Side-chain substitutions in a minibinder against a HEPN domain-containing protein

The target surface considered here, on a HEPN domain-containing protein from Rhodothermales, was formed by helices and their adjoining loops. It mixed charged side chains, many of them acidic, with aromatic and aliphatic ones. The binder was a helical miniprotein of 91 residues.

Target sequence, possibly one domain of the full protein: MSETSKSGEDPTEALLQKANQALDDASYLLEDDRVEAAMNRAYYAAFHAARAALLTEGEEPTSHAGILSRFSYHFVRTGRISEEVGKVLARAETDRNRADYDAFSVFEIQAAEDLVGDVSQFIEAVGQVIKNHRE

Starting binder sequence: DDEDEMFEMAKKVFRQIENGEEVDEEELEEVIEHIKERIIESMEFIIRAMREAKEETDEELKEKYRTGIMFLIAMLFKKLFRLAQLIALSQ

All structures and binding changes described here were computed predictions, not experimental observations. Each design was made from the best one so far, called the reference, and compared with it. The first reference was the starting binder, which could not be placed on the target with confidence.

The first design combined D4H in the binder's first helix with M75E in its third. Relative to the reference, the pair weakened the predicted association with the target. Neither binder had a reliable pose, so contacts could not explain the loss, and both substitutions were discarded.

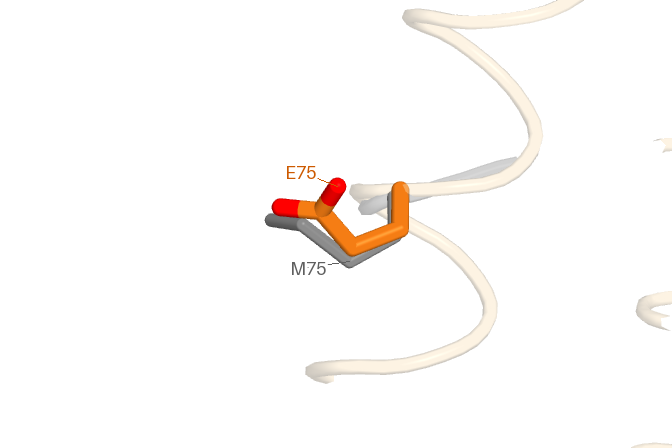
M75E, with the old binder laid onto the new pose, the old side chain in gray and the new in orange; target residues, blue in close-ups, were too distant to be drawn. In every panel, a dashed line is a polar contact in that particular model; only those that persist from model to model count as bonds in the text.

In the L72Y variant, the binder's modelled hold on the target was stronger. A credible pose emerged, with Y72 on the third helix resting against target D33, F104 and I109. Tyrosine offers a broad ring and a polar hydroxyl, which plausibly suited this border between hydrophobic and acidic residues better than leucine did. This design became the reference.

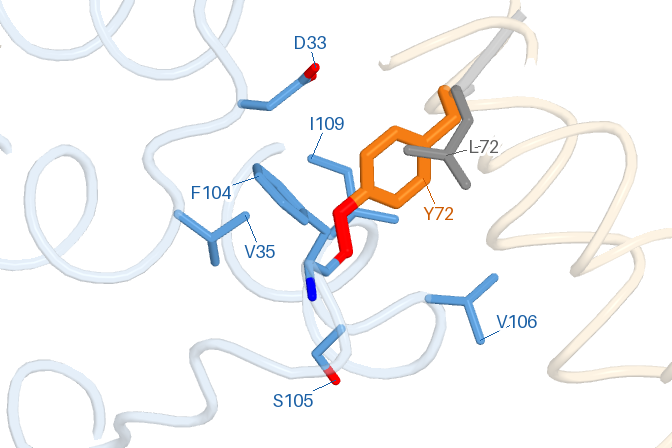
L72Y, shown with target D33, V35, F104, S105, V106 and I109.

K79Y, further along the same helix, yielded a binder predicted to grip the target far less firmly. The lysine had formed a salt bridge with target D33 and a hydrogen bond to the backbone of target E31, whereas the variant had no dependable placement. A flexible, positive side chain apparently suited this acidic stretch better than a neutral ring, and K79 was retained.

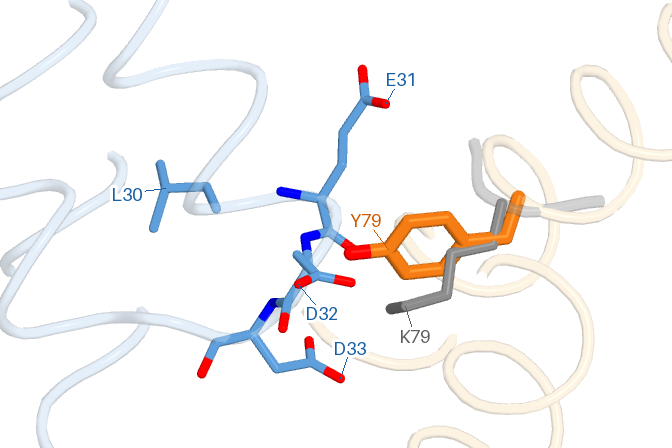
K79Y laid onto the reference pose, beside target L30, E31, D32 and D33.

When Y65L was applied to the third helix, predicted binding went down. Y65 had lain against target V106 and F107, but leucine reached only F107. The pose also shifted, and binder F45 and Y72 both lost contact with target F104, suggesting that the larger ring helped seat the binder along this hydrophobic loop. The substitution was dropped.

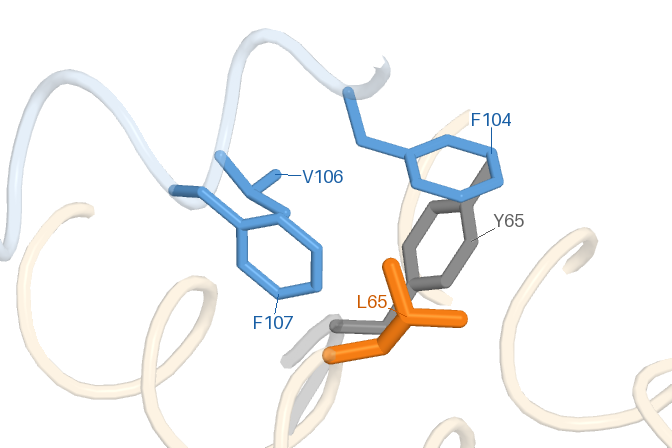
Y65L, shown with target F104, V106 and F107.

Relative to the reference, D4E in the first helix did not appreciably alter the computed association. The aspartate had paired with target R34, and the longer glutamate paired with target R41 instead. One salt bridge seemed to compensate for the other, and the reference stood.

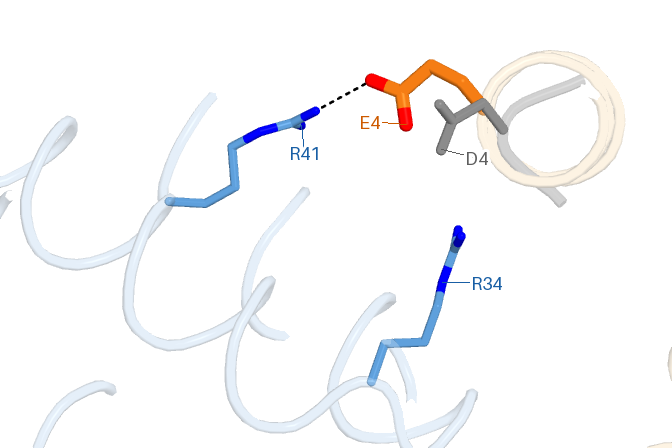
D4E, shown with target R34 and R41.

In the R15D variant, the binder's predicted hold was essentially unchanged. Neither side chain at this first-helix position made a persistent contact with the target, which probably explained why even a charge reversal was tolerated. It was not carried forward.

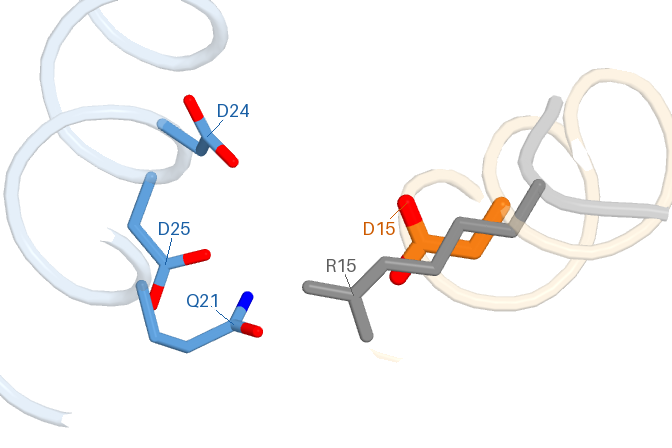
R15D, shown with target Q21, D24 and D25.

K64V and T67L, made together in the third helix, yielded a binder expected to grip the target far less firmly. K64 had leaned on target F107 and T67 on target Q110, but the variant could not be positioned reliably. Valine may have been too short to cover the ring, or leucine a poor neighbor for the polar glutamine. The two effects could not be separated, and neither substitution was kept.

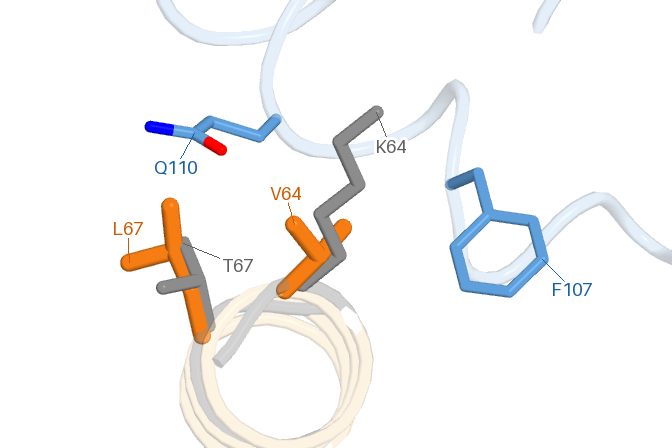
K64V and T67L laid onto the reference pose, beside target F107 and Q110.

When K64R and M75H were applied to the third helix, predicted binding went up. R64 lay against target F107, as the lysine had. M75 had touched only target E31, whereas H75 nestled among target L30, E31 and I109 and formed hydrogen bonds to D33, E113 and the L30 backbone. Histidine's compact ring can both pack and donate hydrogen bonds, making it the likelier source of the gain, although neither substitution was tested alone. Both entered the new reference.

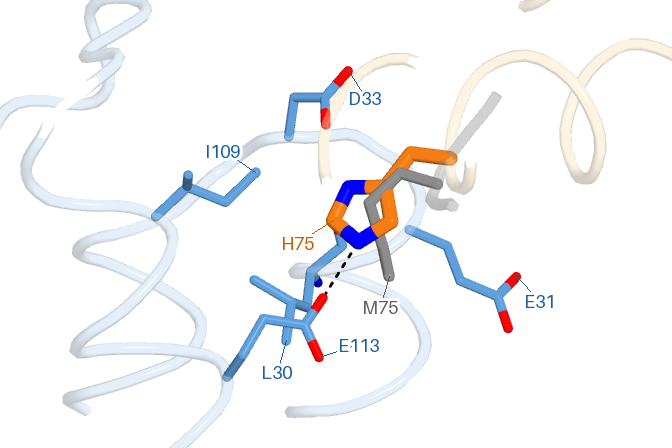
M75H, shown with target L30, E31, D33, I109 and E113.

Relative to that reference, F71I strengthened the modelled association. Both side chains at this third-helix position met target I109, Q110 and E113, so the contacts alone did not explain the gain. The smaller, branched isoleucine may simply have fitted the target helix more comfortably. This design became the reference.

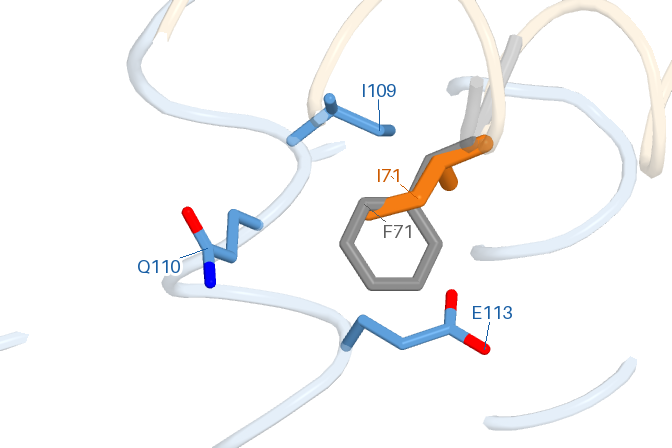
F71I, shown with target I109, Q110 and E113.

In the variant carrying S42P in the second helix and Y65Q in the third, the predicted hold was much weaker. S42 had only grazed target D33 and F104, while Y65 had covered target V106 and F107; afterwards no trustworthy pose remained. Proline tends to disrupt helices and glutamine lacks an aromatic face, so either could have been responsible. Both were rejected.

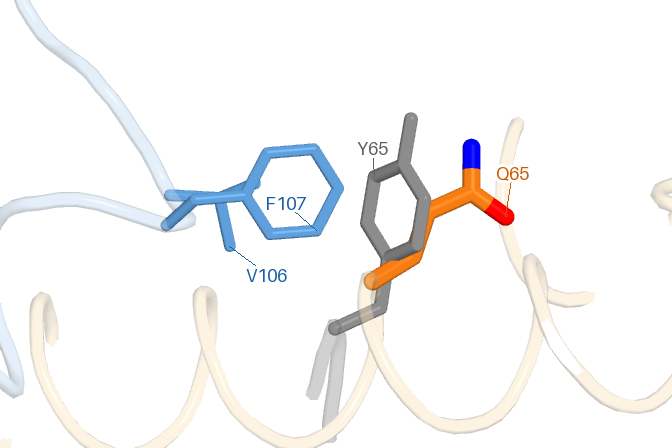
Y65Q laid onto the reference pose, beside target V106 and F107.

R82E yielded a binder computed to grip the target much less firmly. R82, late in the third helix, had rested on target Y28 and formed a salt bridge with target E31. Glutamate lost the bridge and merely brushed Y28, probably because its negative charge was unwelcome near E31. The arginine stayed.

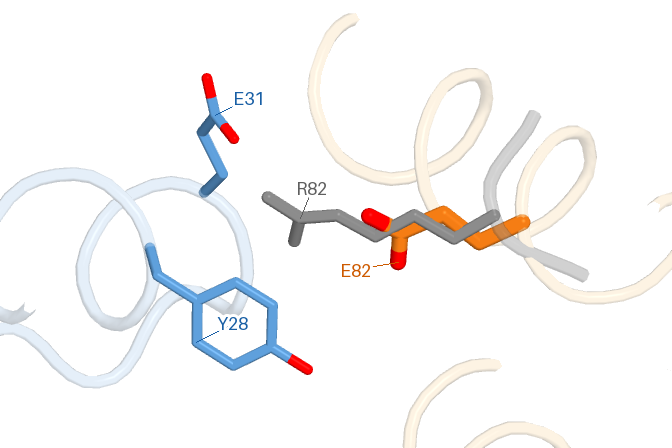
R82E, shown with target Y28 and E31.

When K78F and R82V were applied to the third helix, predicted binding fell sharply. K78 had lain alongside target E31, and R82 had engaged both E31 and target Y28, but the variant had no well-defined pose. Replacing two positive residues with hydrophobic ones presumably left the target's acid poorly matched, though the share of each was unknown. Neither was adopted.

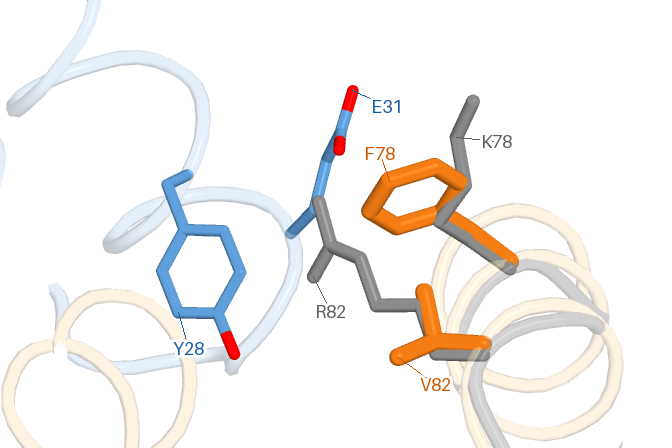
R82V and K78F laid onto the reference pose, beside target Y28 and E31.

Relative to the reference, F45Q in the second helix left the predicted association about the same. F45 had spanned target F104, S105 and V106, while glutamine met only F104. Binder Y72 gained a contact with target V106, which may have offset the loss. The reference was retained.

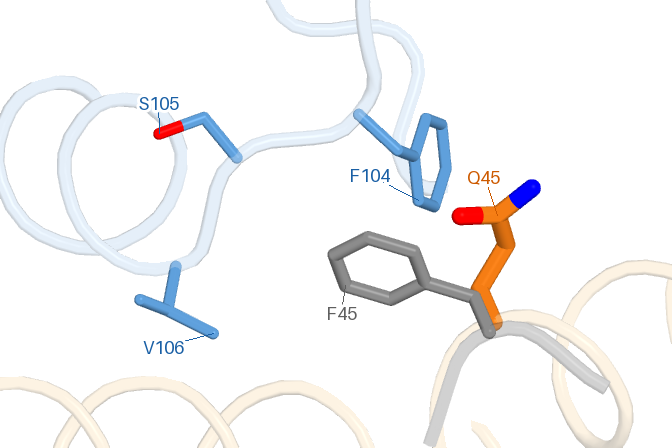
F45Q, shown with target F104, S105 and V106.

In the variant combining E3R and R82Q, the modelled hold was weaker. E3, in the first helix, had held target R34 through a salt bridge and a backbone hydrogen bond, whereas the like-charged R3 scarcely reached it. Q82 kept neither of the arginine's contacts with target Y28 and E31. Either lost charge pair could have contributed, and both substitutions were set aside.

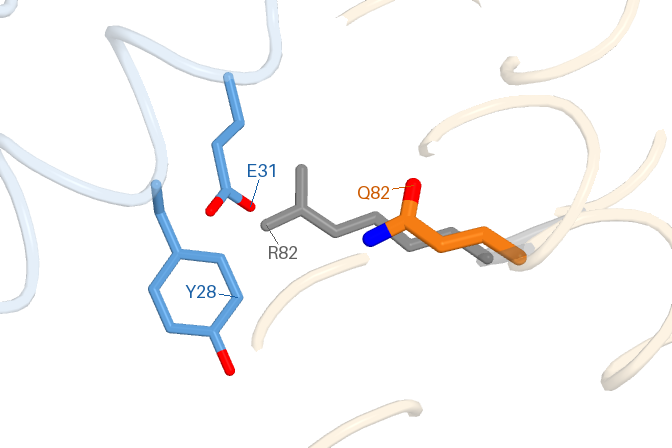
R82Q, shown with target Y28 and E31.

F45R yielded a binder predicted to grip the target about as firmly as the reference. Arginine exchanged the packing against target F104, S105 and V106 for a salt bridge with target D33. Binder E41 lost target F104, while binder Y72 lost target F104 and S105 but gained V106. These changes appeared to balance, and F45 was kept.

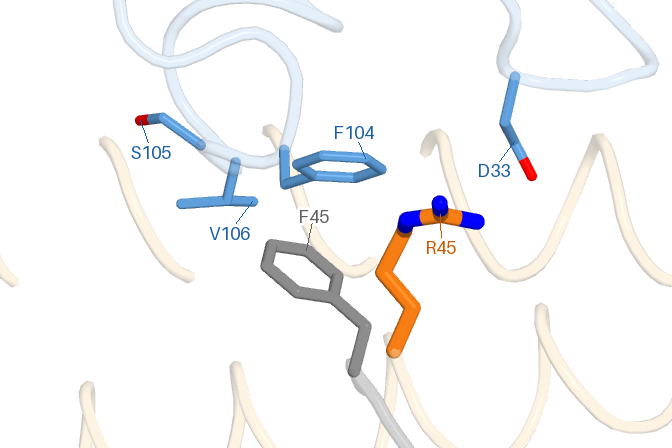
F45R, shown with target D33, F104, S105 and V106.

When F14M and R15H were applied to the first helix, predicted binding stayed roughly flat. Methionine only skimmed target Y28, against which F14 had packed, and binder position 15 still had no lasting partner. Elsewhere, binder H34 gained a hydrogen bond to target D32, perhaps compensating for the reduced packing. The pair was not carried forward.

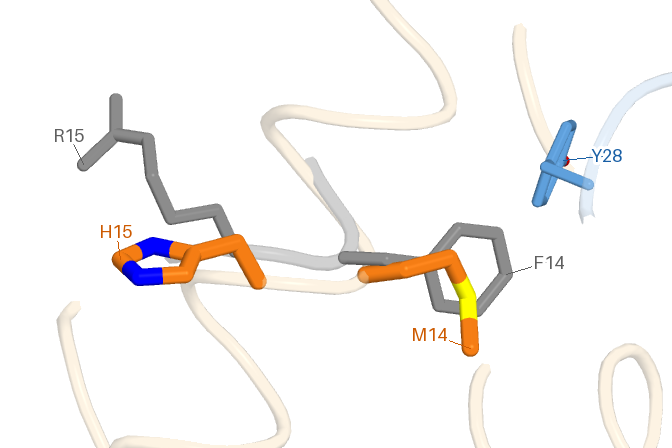
F14M and R15H, shown with target Y28.

The best design overall was the one produced by F71I, which also carried L72Y, K64R and M75H. It had a confidently modelled interface and was predicted to bind far better than the starting binder.

Final binder sequence: DDEDEMFEMAKKVFRQIENGEEVDEEELEEVIEHIKERIIESMEFIIRAMREAKEETDEELKERYRTGIMIYIAHLFKKLFRLAQLIALSQ

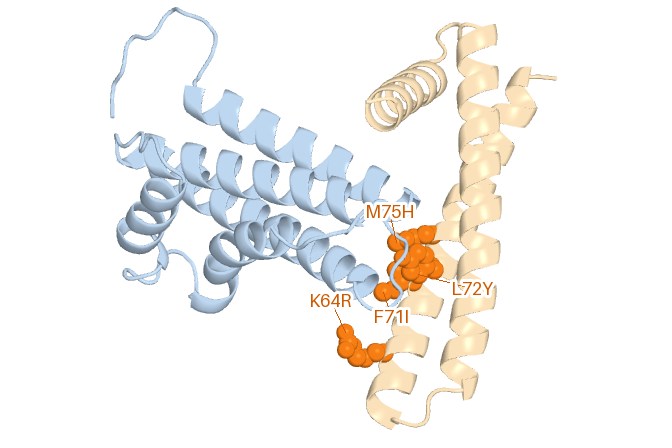
The whole final complex, with the target in pale blue, the binder in pale orange and the side chains changed by K64R, F71I, L72Y and M75H as orange spheres.

Taken together, the predictions favored a binder whose third helix matched the changing chemistry of the target along its length. At one end, the target's hydrophobic loop was best served by an aromatic residue at binder position 65, with L61 and a long side chain at 64 also covering target F107. In the middle, the predictions favored isoleucine over phenylalanine at 71, and rings capable of hydrogen bonding at 72 and probably 75. In the final complex, binder Y72 both packed against the loop and bonded to the backbone of target S105. At the other end, the acidic run of target E31, D32 and D33 called for positive side chains, most clearly binder K79 and R82.

The other helices appeared more accommodating. Acids at binder positions 3 and 4 paired with target R34, position 45 accepted glutamine or arginine, and the substitutions tried at 14 and 15 made little predicted difference. The predictions argued against removing the positive charge at 79, reversing it at 82, or replacing the ring at 65 with leucine. Less certainly, because the evidence came from paired substitutions, they also disfavored neutral residues at 78 and 82, aliphatic replacements at 64 and 67, an acid at 75, arginine at 3 and proline within the second helix.